Student: What is the target?

Tutor: It is YaaA, an S4 domain-containing protein from Leuconostoc, and the binder is a nanobody. The structures and binding effects here are model predictions, so experiments might show something different.

Student: The target sequence is MTKNIKITTEYITLTQLLKEENIISSGGQAKYYLMDFPVLLNGETENRRGKKLYNHDEITVDGENYVISLADNADEMIAAAQEEKAERAAAAKKTVRNDRIKAQKAAVAKERKEARFAELRKKNGTRAGGFGRSNQGGRGTGPKGPSSWNSNR

The starting nanobody, numbered sequentially along its chain, is QVQLVESGGSLVQPGGSLRLSCAASGRTSSINAMGWFRQAPGKEREFVAAIVGRRGITNYADSAKGRFTLSRDNTKNTVYLQMNSLKPDDTAVYYCAASTRRSINTGLGNYDYWGQGTQVTVSS

Predicted complex (target, then binder):
């Protein structure tokens, strides 16, 4: 006959159903079980162990029929879980923004430092316009990006 | 339609090892699972271990985990139960069972074919 599977989450996976119904003894067995014995999900063959099963889904396994149903308190539990997930996502986004601002400030500071060094090199080159001496300062280390030729020998 | 023949039951001392065999013959193409049950005097027959499908997923009773290992020959028509660290509580008649079901369910009613049993006695 048909067995109702009450869930308090938006979905359960096919692996979770197989475990809870004692068709397999551990989640790691699901891949190999489904390679041997695909199930029917809403009348169609399904063999993906991570397949999500939602309210009203019908599954046939080993001649037994299952219907997924939301438990009486499911709406409350799903809403609470969604609120918690949104709070975590907002906190993570704030952290990413703060990291981006910090990186931008570092990049601007680097540009200003490199511009200052370039100006100092122009002064030093004018005063030191001798016979091809390569350097007396700390070096040929202007911007380190690809457009900066920091050759050494 | 399917015949199951056990062998290997014996008298062994506590801490010893024993290997049981079960050979299936006849119309074996419909068999999806094979396993072992046991029955001690005055007790109900209880699940020990089963192997399901061609890829061989296994289930073990808590009393067997870590001590017993279920395996199959290349044809998958013969299963073996390697029993190590045997205890007096393991004394029982061991029955091979086979099922057309596609689960590692532990219930007696899920198994369609049974062997005659082989006696295992663990005693000093």
């Amino acid at each position: 006959m048909t067995k109702n599977i009450k869930i308090t989450t938006e979905y359960i996976t096919l692996t979770q159903l197989l475990k809870e119904e004692n068709i397999i003894s551990s989640g790691g067995q699901a891949k190999y079980y489904l390679m041997d014995f695909p199930v029917l999900l809403n009348g169609e063959t399904e063999n993906r162990r991570g397949k999500k099963l939602y309210n009203h889904d019908e599954i046939t396994v080993d001649g037994e029929n299952y219907v997924i149903s939301l438990a009486d308190n499911a709406d409350e539990m799903i809403a609470a879980a969604q609120e918690e997930k949104a709070e975590r996502a907002a906190a993570a986004k704030k952290t990413v923004r703060n990291d981006r601002i910090k990186a931008q400030k570092a990049a601007v500071a680097k540009e200003r430092k490199e511009a200052r060094f370039a100006e100092l090199r122009k002064k030093n080159g004018t005063r030191a316009g001798g016979f091809g001496r390569s350097n007396q300062g700390g070096r040929g280390t202007g911007p380190k990006g690809p457009s900066s030729w920091n050759s050494n020998r | 339609q399917v015949q199951l023949v056990e062998s290997g039951g014996s008298l062994v001392q506590p801490g010893g090892s024993l290997r049981l065999s079960c050979a299936a013959s006849g119309r074996t193409s419909s068999i999806n699972a094979m396993g072992w049950f046991r029955q001690a005097p005055g007790k109900e027959r209880e699940f020990v271990a089963a192997i399901v499908g061609r890829r061989g997923i296994t289930n073990y009773a808590d009393s067997a985990k870590g001590r017993f290992t279920l395996s199959r020959d290349n044809t998958k028509n013969t299963v073996y139960l390697q029993m190590n660290s045997l205890k007096p509580d393991d004394t029982a008649v061991y029955y091979c069972a086979a099922s057309t079901r596609r689960s590692i369910n532990t219930g007696l009613g899920n198994y369609d074919y049974w062997g005659q049993g082989t006696q295992v006695t663990v005693s000093s």

Where does it sit?

Tutor: It covers a target helix bearing Gln29, Tyr32, Tyr33, Met35 and Asp36, plus the loop residues Ile23, Ile24, Ser25, Phe37 and Asp62. Each trial modifies the template, the best design so far.

Student: What does S103D do? This CDR3 serine rests against the target's Ile23.

Tutor: Predicted affinity is far lower, and no reliable binding arrangement emerges. The added negative charge may be repelled by the target's nearby Asp62 and Glu64.

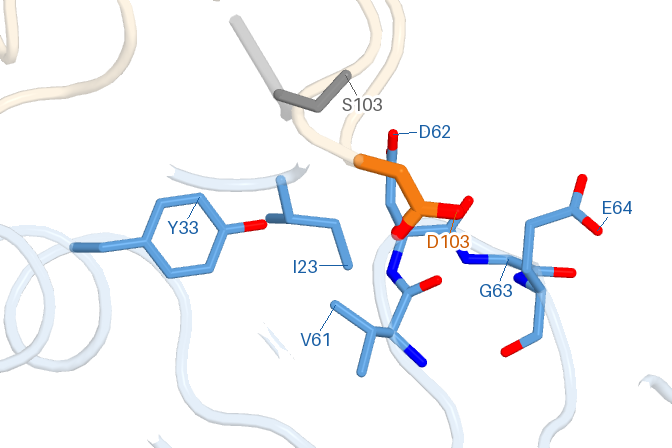
S103D laid onto the template's pose near the target's Ile23, Asp62 and Glu64, with the old side chain gray, the new one orange and target residues blue. Throughout, dashed lines are the polar contacts of just the one model drawn; a bond that most other predictions lack is treated as absent in the text.

Student: And V52L/I104V? Val52 in CDR2 touches the target's Phe37, while Ile104 in CDR3 meets its Ile24 and bonds to its Ile23, backbone to backbone.

Tutor: The pair is computed to be favorable and becomes the template. Leu52 reaches the target's Tyr33 as well as Phe37, and Val104 keeps its contacts while adding Ser25. Leucine may fill the aromatic patch better, but neither mutation can be credited alone.

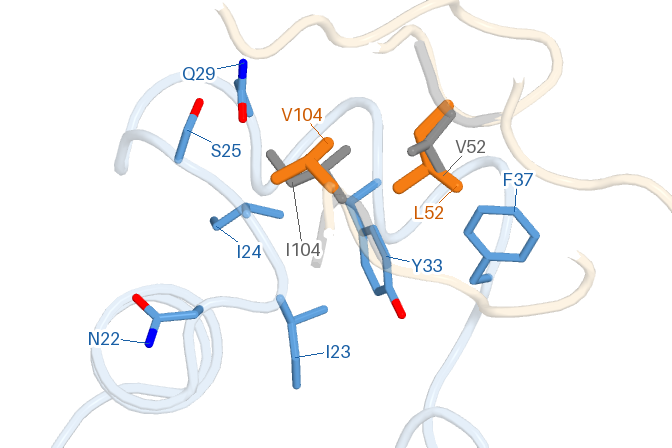
V52L/I104V with the target's Ile23, Ile24, Ser25, Tyr33 and Phe37.

Student: What about R102P? Arg102 lies against the target's Phe37 and Asp62, and its backbone hydrogen-bonds to Tyr33 and Asp62.

Tutor: That is computed to be strongly unfavorable. Proline touches all three but loses the Asp62 bond, and the binder's Val104 leaves the target's Ser25. Proline's missing backbone NH is a likely cause.

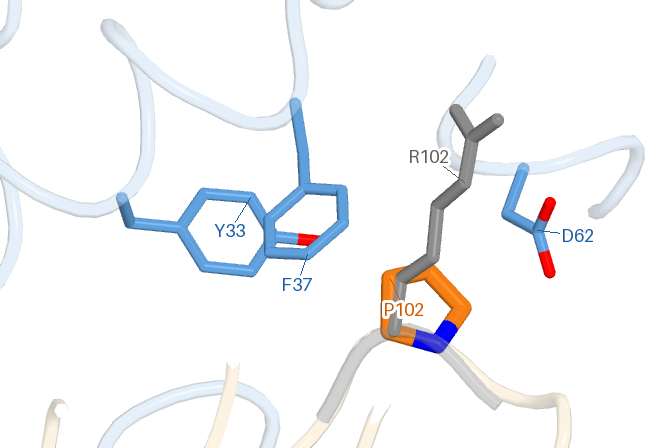
R102P with the target's Tyr33, Phe37 and Asp62.

Student: Gly53 in CDR2 only grazes the target's Asp36 and Phe37. How does G53N fare?

Tutor: Much lower affinity is predicted. Asn53 finds no lasting partner, and the binder's Asn32 and Leu52 both lose the target's Phe37. Its Arg54 trades a backbone bond to the target's Asp36 for a salt bridge, and its Asn105 meets the target's Asn22. A side chain here probably distorts the loop.

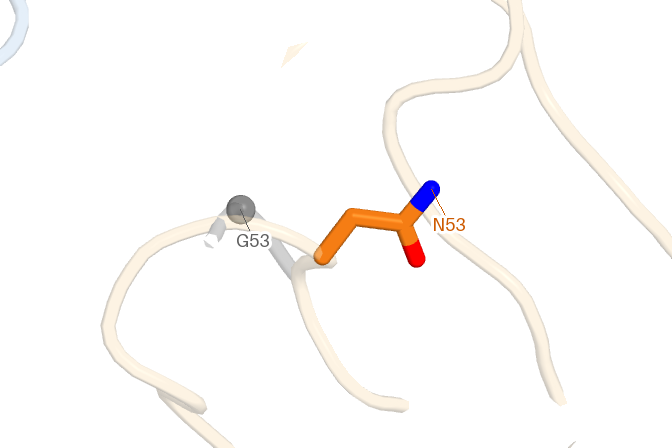
G53N, with the old binder laid onto the new pose and no target residue close enough to draw.

Student: And G56Y, at a glycine with no persistent target contact?

Tutor: Predicted affinity is lower. Tyr56 reaches the target's Tyr32, and the binder's Arg102 gains Tyr33, but its Arg54 and Arg55 lose their backbone bonds to the target's Asp36. Glycine may permit the turn those bonds need.

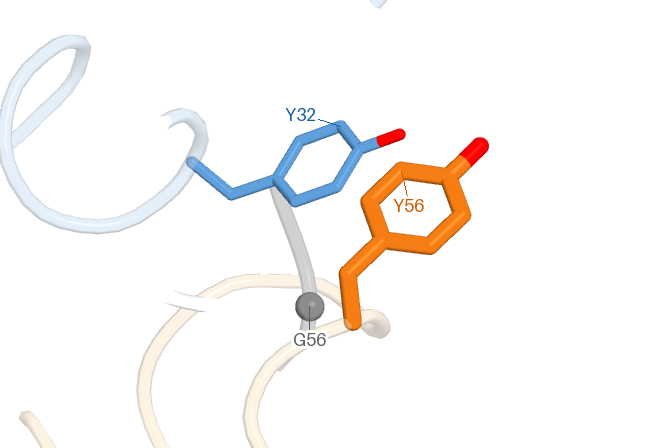
G56Y with the target's Tyr32.

Student: Arg54's backbone hydrogen-bonds to the target's Asp36. What happens with R54N?

Tutor: Predicted affinity is essentially unchanged, so the template stays. Asn54 makes the same bond, which suggests the side chain matters little in this template.

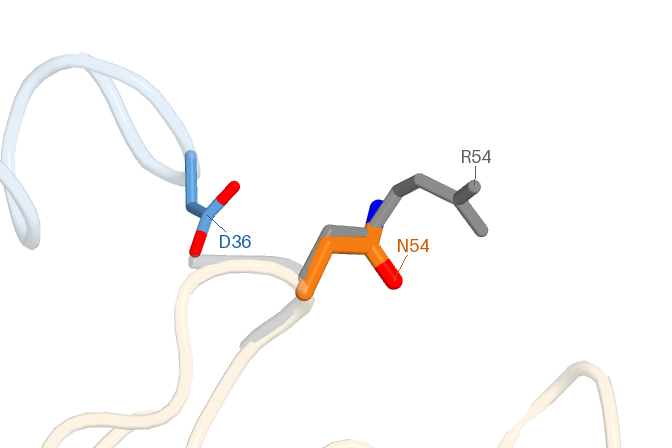
R54N with the target's Asp36.

Student: What about R55Y? Arg55 lies along the target's Tyr32, Met35 and Asp36, with a salt bridge and a backbone bond to Asp36.

Tutor: Predicted affinity is higher, and Tyr55 is carried forward. It touches the same three residues without either bond. The binder's Arg54 takes over the salt bridge, and its Arg102 gains the target's Tyr33. A ring plausibly suits the tyrosine and methionine surface, while the neighboring arginine supplies the charge.

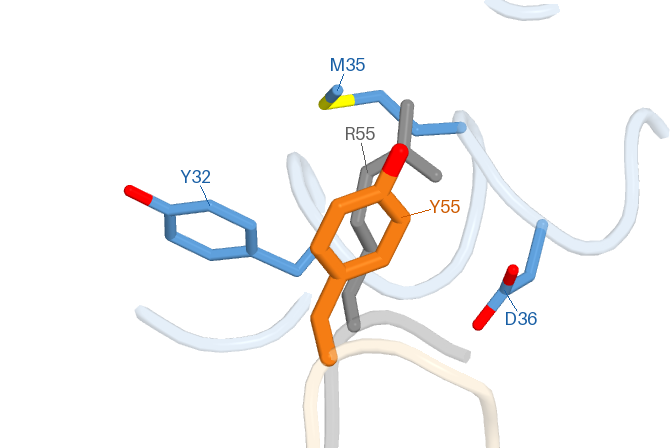
R55Y with the target's Tyr32, Met35 and Asp36.

Student: And V104L? Val104 now touches the target's Ile24 and keeps its backbone bond to Ile23.

Tutor: This is computed to be favorable, giving a new template. The bond stays, and the binder's Asn105 adds another, backbone to backbone, with the target's Asn22. Leu104 loses Ile24, while the binder's Arg102 and Ser103 slip from the target's Tyr33 and Ile23, respectively. The benefit may come from better alignment of the two backbones.

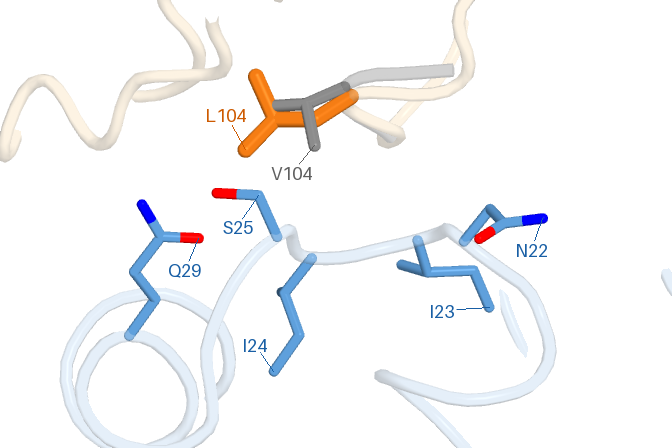
V104L with the target's Asn22, Ile23, Ile24 and Ser25.

Student: How about G53M, at the glycine that skims the target's Asp36 and Phe37?

Tutor: It is computed to be highly unfavorable, with no dependable placement of the nanobody. Since both polar and nonpolar replacements suffer, the position probably needs glycine's small size or flexibility.

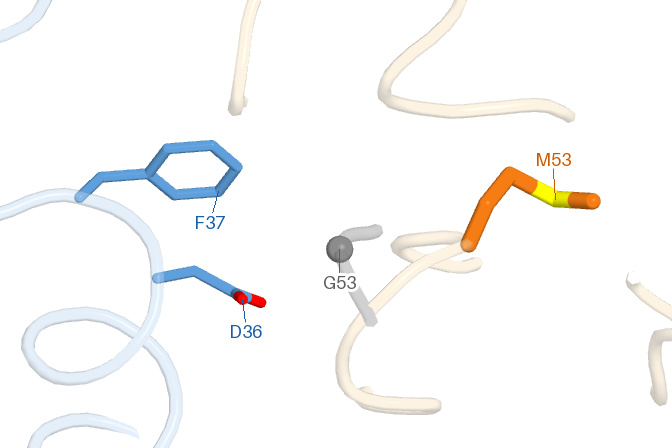
G53M laid onto the template's pose beside the target's Asp36 and Phe37.

Student: What does L52R/N59G do? Leu52 sits against the target's Tyr33 and Phe37, and Asn59 against its Ser25.

Tutor: Predicted affinity is far lower, and the modelled complex is too uncertain to assign contacts. Burying a charge and loosening CDR2 could each hurt, but their effects cannot be separated.

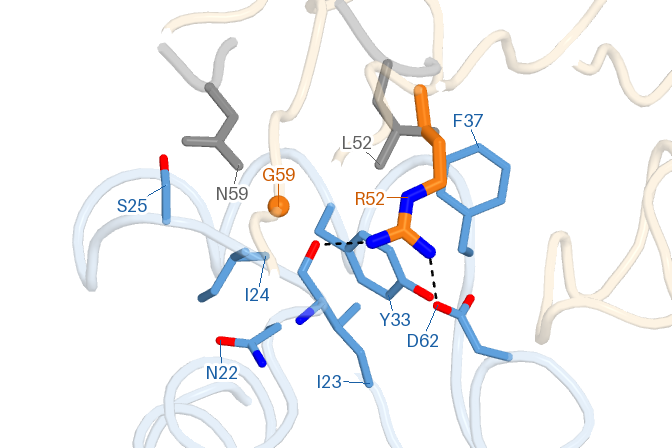
L52R/N59G with the target's Ser25, Tyr33 and Phe37.

Student: And S103D/L104A? Ser103 now just brushes the target's Asn22, Ile23 and Asp62, while Leu104 has its backbone bond to Ile23.

Tutor: Together they are computed to be very unfavorable. Asp103 touches Ile23, but Ala104 loses the bond, and the binder's Arg101 loses its salt bridges to the target's Asp62 and Glu64. That fits the earlier suspicion about aspartate, though alanine may contribute.

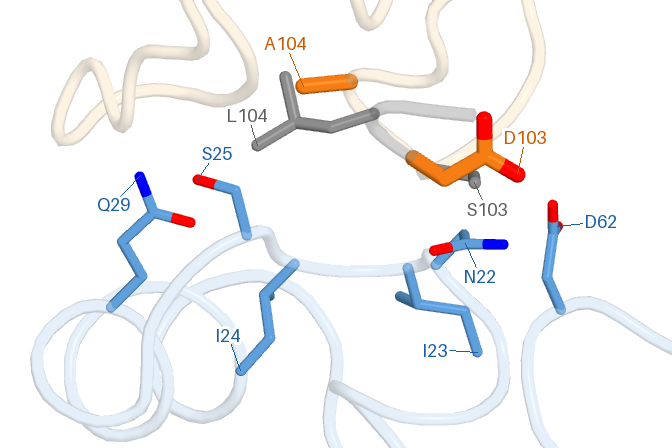
S103D/L104A with the target's Asn22, Ile23, Ile24 and Asp62.

Student: What about L104S alone, at that same link to the target's Ile23?

Tutor: Predicted affinity is much lower. The nanobody shifts, and Ser104 hydrogen-bonds to the target's Tyr33 and Asp62 instead. Other contacts form, but the binder's Asn32, Leu52 and Tyr55 lose the target's Phe37, Tyr33 and Asp36, respectively. A larger nonpolar side chain seems to hold CDR3 in place.

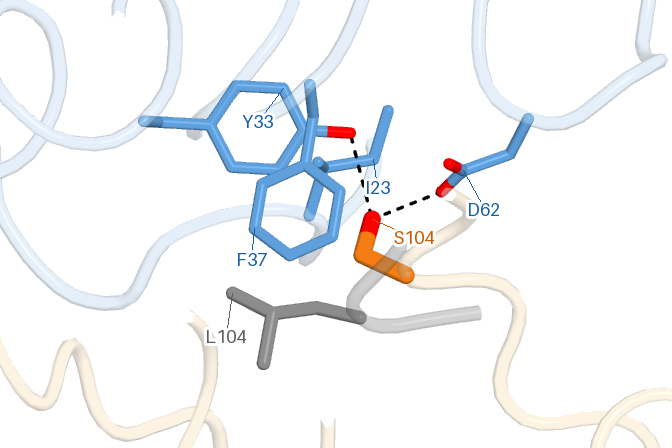
L104S, with the old binder laid onto the new pose, near the target's Ile23, Tyr33, Phe37 and Asp62.

Student: Asn32 in CDR1 touches the target's Phe37. How does N32R do?

Tutor: The computed effect is about neutral, and the template stands. Arg32 still touches Phe37. The salt bridge to the target's Asp62 passes from the binder's Arg101 to its Arg102, perhaps an even exchange.

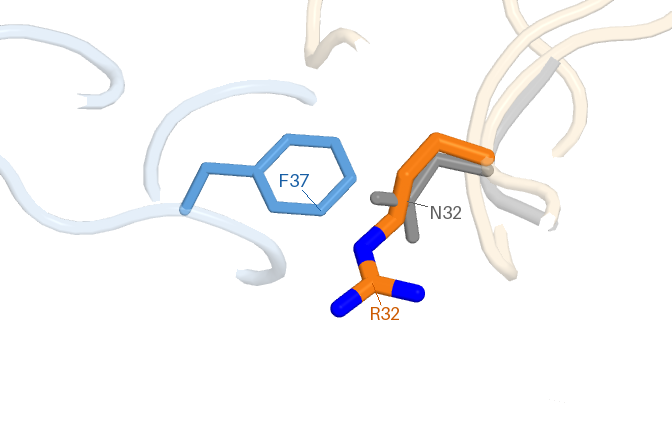
N32R with the target's Phe37.

Student: And Y55H/T58N? Tyr55 covers the target's Tyr32, Met35 and Asp36, and Thr58's backbone bonds to its Ser25 and Gln29.

Tutor: Predicted affinity hardly moves, so neither is kept. Both new residues preserve those contacts. His55 adds hydrogen bonds to Asp36, possibly offsetting the loss of the salt bridge from the binder's Arg54.

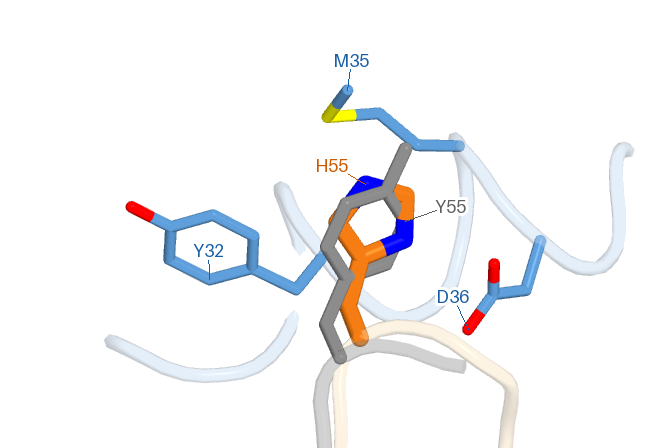
Y55H with the target's Tyr32, Met35 and Asp36.

Student: What about N59I/R102P? Asn59 meets the target's Ser25, while Arg102 touches its Phe37 and has backbone bonds to its Tyr33 and Asp62.

Tutor: The combination is computed to be strongly unfavorable. Ile59 keeps Ser25, but proline again drops the Asp62 bond. The binder's Arg101 also loses the target's Glu64, and its Asn105 loses the bond to Asn22. Proline is the likely cause, having been so costly alone.

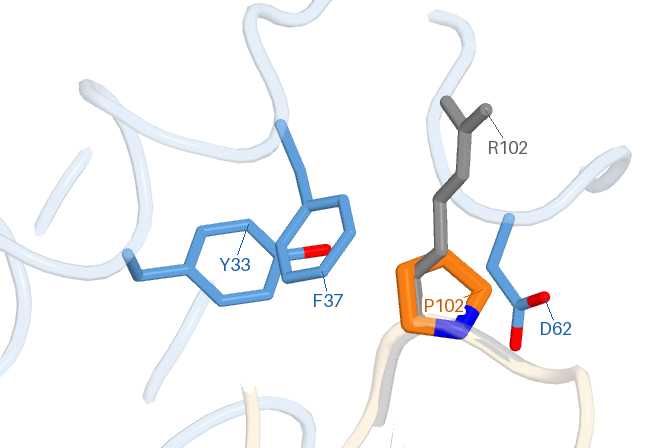
R102P with the target's Tyr33, Phe37 and Asp62.

Student: Which design comes out best overall?

Tutor: The one carrying V52L/R55Y/I104L, with a confidently modelled interface and far higher predicted affinity than the start. Its sequence is QVQLVESGGSLVQPGGSLRLSCAASGRTSSINAMGWFRQAPGKEREFVAAILGRYGITNYADSAKGRFTLSRDNTKNTVYLQMNSLKPDDTAVYYCAASTRRSLNTGLGNYDYWGQGTQVTVSS

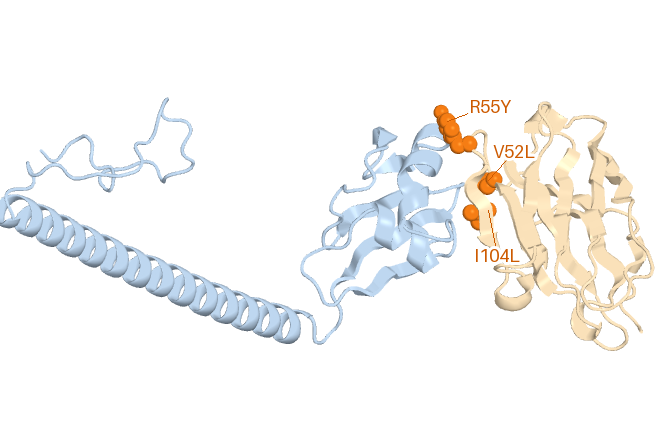
The final complex, with the target pale blue, the binder pale orange and the side chains that differ from the start as orange spheres.

Student: So what does this target want from a binder?

Tutor: The predictions favor leucine at binder position 104, with backbone bonds from 104 and 105 to the target's Ile23 and Asn22. They favor a ring at 55 against the target's Tyr32 and Met35, and a nonpolar residue at 52 against its Tyr33 and Phe37, though 52 is never changed alone. The binder's Arg101 and Arg102 suit the acidic patch around the target's Asp62, while positions 32, 54 and 58 appear more tolerant.

In the binder, the predictions argue for keeping Gly53 and Gly56, and for avoiding proline at 102, aspartate at 103 and serine at 104. They favor added contacts only where the existing backbone bonds and aromatic packing largely survive.